**Client:** How does this 68-residue minibinder sit on its target, a DUF4132 domain-containing protein from Oscillospiraceae?

Target: MRIREDRRPTLASWPKRMYEWSEVPTLFQPALTVWHAAGMPPGNITFIPRIHQYSGAPEYATAWFGKEVCLQRLADGKLDVWRIRPGDVAQIGYAIQLLKCTVTVWLKDGTQTSFSYNKTKEDQLYPILSLLLGQPADRQPPLQHPDTPALAQLQKESYAMHYTALLAYRFGTQILDHLFLRGKNRNLLYLLQRRPDPECFCAITDAGPVCIINDYYGTAALYVPKAYPCSLQVKPLPHGTHSGLYLHTLTDEESLYFRLLPGQEALASAFTSRWFSQH

Starting binder: MDERHLLENLEASINVLSRQVRSTQEHIELVGGNVSRKNAEFMALQLSATALEIVIILRELEKERRKR

Consultant: Its two helices run from target Trp14 and Tyr19, past Lys121, to a patch around Tyr159 and the Asp197 loop. All structures and binding effects discussed here are computed, not measured.

Client: The first round tries binder substitutions Arg19Leu, Lys38Ile and Met43Val. What do they disturb?

Consultant: Arg19 touches target Leu143, Lys38 forms a salt bridge with Asp197, and Met43 rests on Tyr159. The variant ranks worse than the start, with no reliable pose. Losing the charge pair may contribute.

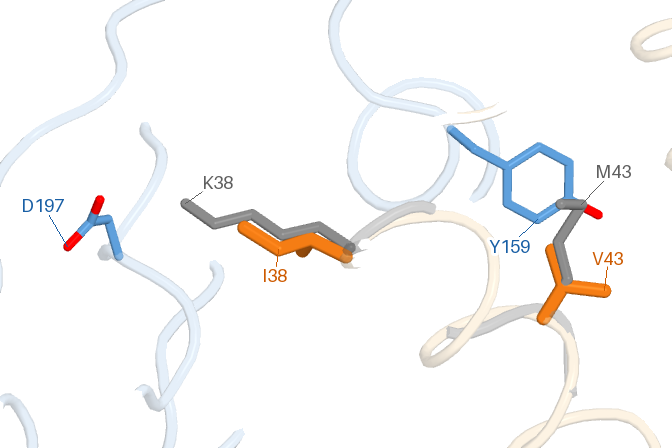
Met43Val and Lys38Ile are overlaid on the earlier pose near target Tyr159 and Asp197, with old side chains gray, new ones orange and target residues blue. Here and below, any dashes link polar atoms that lie close in one sampled model; the text follows the consensus of the predictions, so the two can differ.

Client: What about Ser13Gln, His27Lys and Gln46Val?

Consultant: The originals hydrogen-bond to target Lys121, the Gln155 backbone and Tyr159, respectively. This scores below the start. Its placement is uncertain, though valine cannot supply glutamine's side-chain hydrogen bond.

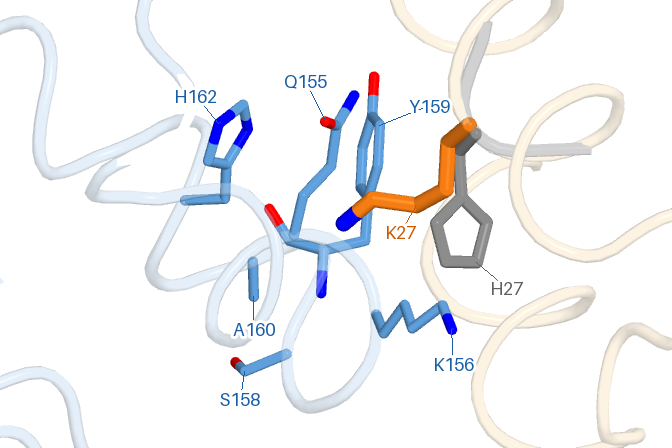
His27Lys is overlaid on the earlier pose near target Gln155 and Tyr159.

Client: And Val16Tyr with Lys38Arg?

Consultant: Val16, in the first helix, has no steady partner; Lys38, in the second, pairs with target Asp197. This ranks far better and becomes the current lead. The pose shifts, and Tyr16 lies against target Leu99 and Thr120. Arg38 touches Pro196, hydrogen-bonds to the Asp197 backbone and forms a salt bridge with Glu199, despite target Arg182 nearby. The ring probably fills unused space while arginine's branched tip reaches several partners, but their contributions cannot be separated.

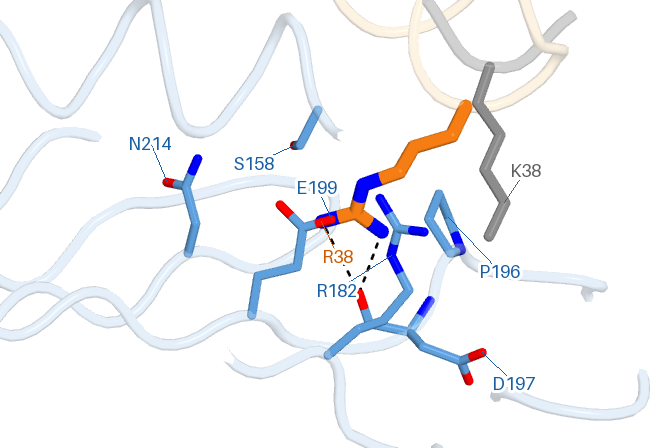
Lys38Arg appears with target Arg182, Pro196, Asp197 and Glu199.

Client: On that lead, how do Asn9Ser and Ser13Thr fare?

Consultant: Asn9 touches target Trp14 and hydrogen-bonds to Lys121; Ser13 grazes Trp14 and Thr120. The pair is predicted to be very harmful, leaving no dependable pose. Serine may be too short to replace asparagine.

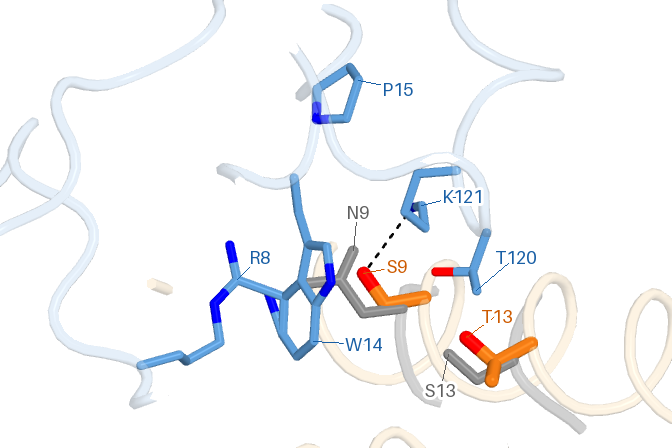
Asn9Ser and Ser13Thr appear with target Trp14, Thr120 and Lys121.

Client: Suppose Gln46His joins those two substitutions?

Consultant: Gln46 only brushes target Leu98 and Tyr163. The trio also scores far below the current lead and cannot be placed reliably, so histidine evidently offers no rescue.

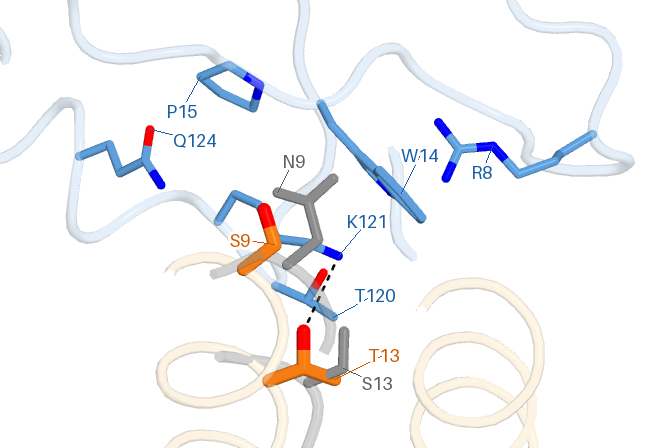
Asn9Ser and Ser13Thr are shown near target Trp14, Lys121 and Gln124.

Client: What happens with Tyr16Asn and Glu53Ile?

Consultant: Tyr16 covers target Leu99 and Thr120; Glu53 contacts Trp14 and Leu99 and hydrogen-bonds to the Leu11 backbone. This round ranks far worse, with its pose unresolved. Removing both a broad ring and a hydrogen-bonding group plausibly undermines that patch.

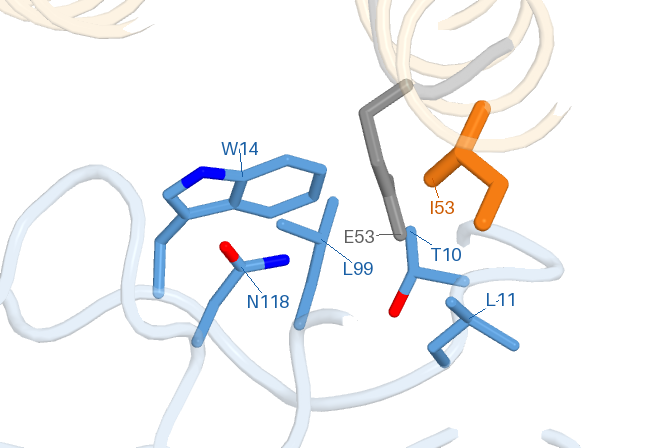
Glu53Ile is overlaid on the earlier pose near target Leu11, Trp14 and Leu99.

Client: How about Ser13Thr, Met43Ile and Gln46His?

Consultant: Ser13 and Gln46 make glancing contacts, while Met43 leans on target Tyr159. The result scores below the current lead. Thr13 settles against target Thr120, Ile43 keeps Tyr159 and His46 grazes Leu98, so the contacts do not explain the drop.

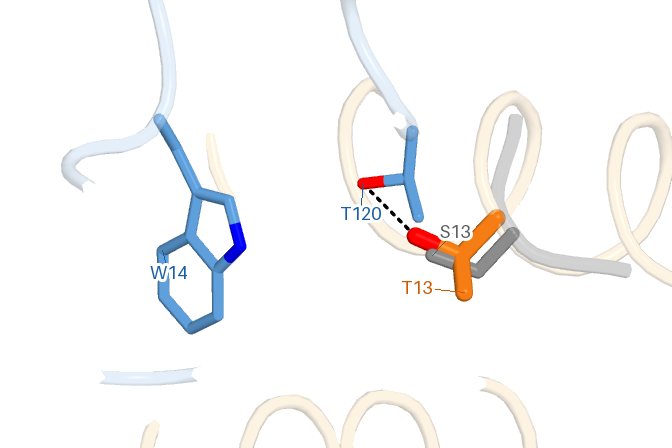
Ser13Thr appears beside target Trp14 and Thr120.

Client: And Arg37Phe, Asn39Thr and Glu60Arg?

Consultant: Arg37 sits near the like-charged target Arg194, Asn39 hydrogen-bonds to the Tyr159 backbone, and Glu60 has no stable contact. These substitutions are predicted to be strongly harmful. Phe37 finds no lasting partner, Arg60 skims target His52, and Thr39 touches Tyr159 without the hydrogen bond. That loss may outweigh any relief from repulsion.

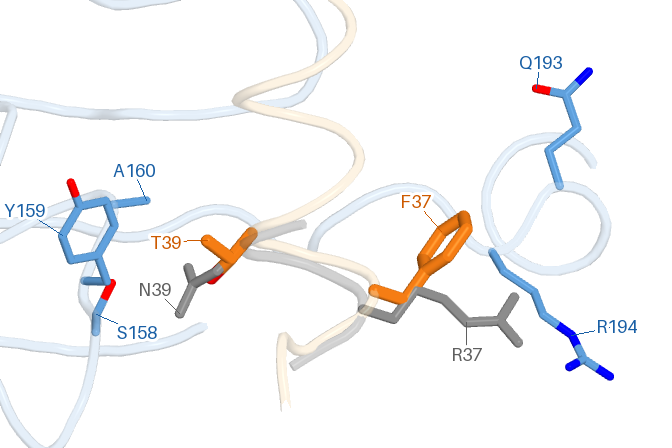
Asn39Thr and Arg37Phe appear with target Tyr159 and Arg194.

Client: What do His5Tyr, Glu41Arg and Glu53Asn do?

Consultant: His5 touches target Lys16, Glu41 grazes Pro196, and Glu53 bonds to the Leu11 backbone beside Trp14 and Leu99. The variant scores far above the current lead and replaces it. Tyr5 lies against target Trp14 and Lys16, hydrogen-bonding to the Trp14 backbone. Arg41 bonds to the Arg194 backbone and contacts Tyr216. Asn53 keeps Trp14 and Leu99 while bonding to Asn118, and binder Asp2 gains a salt bridge with Lys16. Better-matched polar groups along both helices probably help, though no substitution is tested alone.

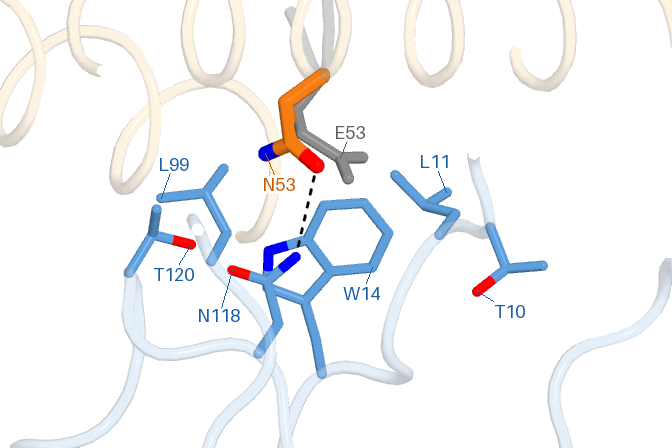
Glu53Asn appears with target Trp14, Leu99 and Asn118.

Client: From there, what about Arg19Ser, Arg38Lys and Leu45Pro?

Consultant: Arg19 touches target Leu143, Arg38 engages Pro196, Asp197 and Glu199, and Leu45 brushes Leu98. This ranks far worse. Ser19 loses contact, and Lys38 retains only an unfavorable proximity to target Arg182. Lysine seems unable to reproduce arginine's network, and proline may distort the second helix.

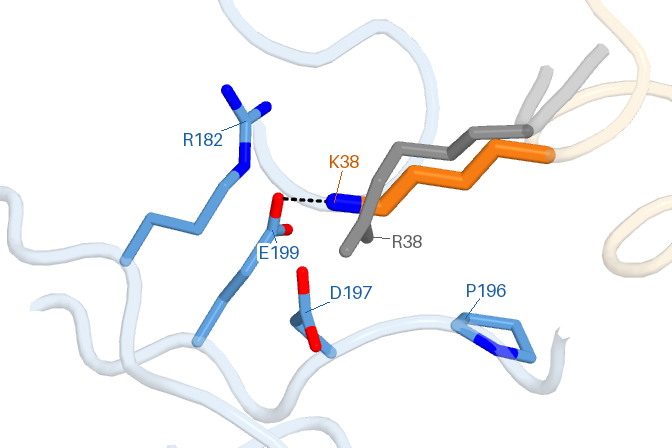
Arg38Lys appears with target Arg182, Asp197 and Glu199.

Client: And Gln46Ile with Thr50Met?

Consultant: Gln46 lightly contacts target Leu98 and Tyr163, as Thr50 does Leu99. The pair scores far below the current lead, without a trustworthy pose. Those faint original contacts do not explain so large a fall.

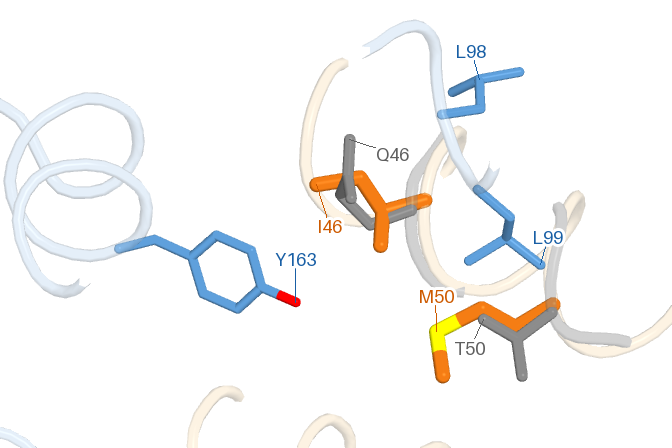
Gln46Ile and Thr50Met are overlaid on the earlier pose near target Leu98, Leu99 and Tyr163.

Client: How do Gln20Ile and Arg37Met compare?

Consultant: Gln20 skims target Tyr159 and Tyr163, and Arg37 still neighbors Arg194. The round ranks far worse. Neither replacement holds a contact, binder Arg19 loses target Leu143, Asn39 loses its backbone hydrogen bond, and Phe42 leaves Tyr159. The cost may therefore come indirectly, through altered seating.

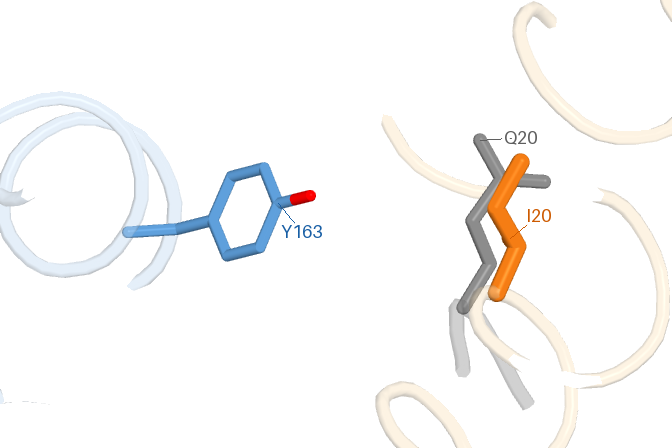
Gln20Ile appears beside target Tyr163.

Client: What about Met1Gln, Ala12Asp and Glu60Thr?

Consultant: Met1 and Glu60 scarcely reach target His52, while Ala12 sits against Lys121. The set is predicted to be very harmful, and no clear pose emerges. Despite the nearby lysine, aspartate may fit poorly in alanine's space.

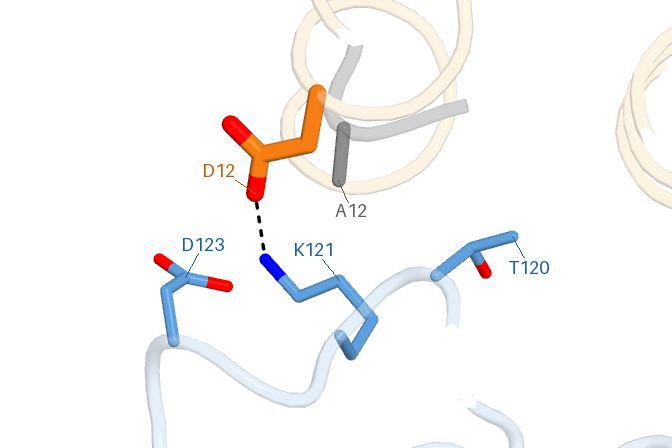
Ala12Asp appears with target Thr120, Lys121 and Asp123.

Client: And Ser13Thr, Arg38Glu and Arg41Glu?

Consultant: Ser13 grazes target Trp14 and Thr120, Arg38 pairs with Glu199, and Arg41 bonds to the Arg194 backbone. This scores far below the current lead, with uncertain placement. Glutamate cannot donate arginine's hydrogen bonds and probably repels target Asp197 and Glu199.

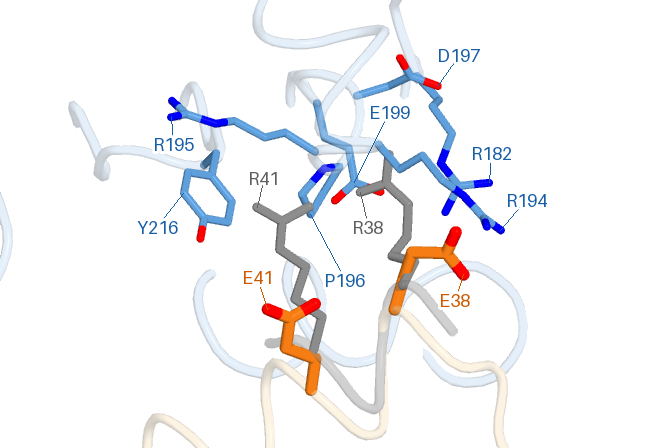
Arg38Glu and Arg41Glu appear with target Arg194, Asp197, Glu199 and Tyr216.

Client: What follows from Arg38Met, Ala49Ile and Asn53Tyr?

Consultant: Arg38 holds target Asp197 and Glu199, Ala49 meets Leu98, and Asn53 bonds to Asn118. The variant ranks far worse and lacks a convincing pose. Methionine cannot form the salt bridge, and the bulkier residues at 49 and 53 may crowd the interface.

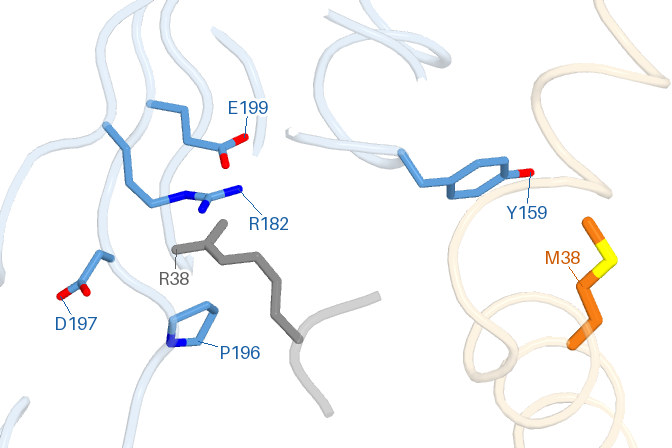
Arg38Met is overlaid on the earlier pose near target Pro196, Asp197 and Glu199.

Client: Which design is best overall?

Consultant: The one carrying His5Tyr, Val16Tyr, Lys38Arg, Glu41Arg and Glu53Asn. It ranks far better than the start, with a confidently predicted interface.

Its sequence: MDERYLLENLEASINYLSRQVRSTQEHIELVGGNVSRRNARFMALQLSATALNIVIILRELEKERRKR

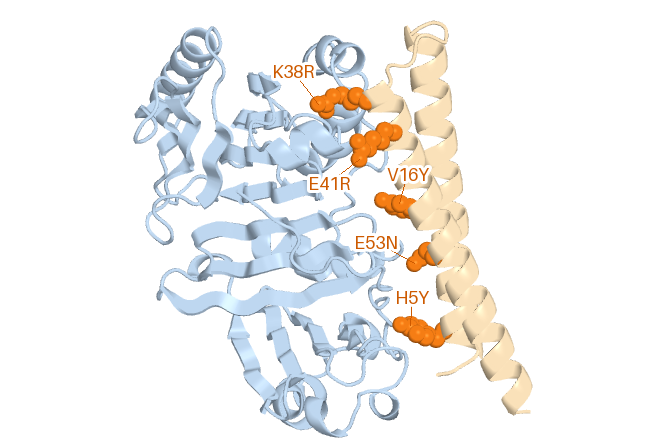
The final complex shows the target pale blue, the binder pale orange and the changed side chains as orange spheres.

Client: So what does this target want from a binder?

Consultant: The predictions favor tyrosines at binder positions 5 and 16, against target Trp14 and Lys16, and Leu99 and Thr120, respectively. They favor arginines at 38 and 41 for target Glu199 and the adjoining loop backbone, and hydrogen-bonding asparagines at 9, 39 and 53. Binder His27, Phe42 and Met43 supply packing around target Tyr159.

They suggest keeping binder positions 12 and 49 small, and avoiding acids at 38 and 41, proline within a helix, and hydrophobic swaps at 20, 37 and 46. Because every round combines substitutions, each single-position preference remains an inference.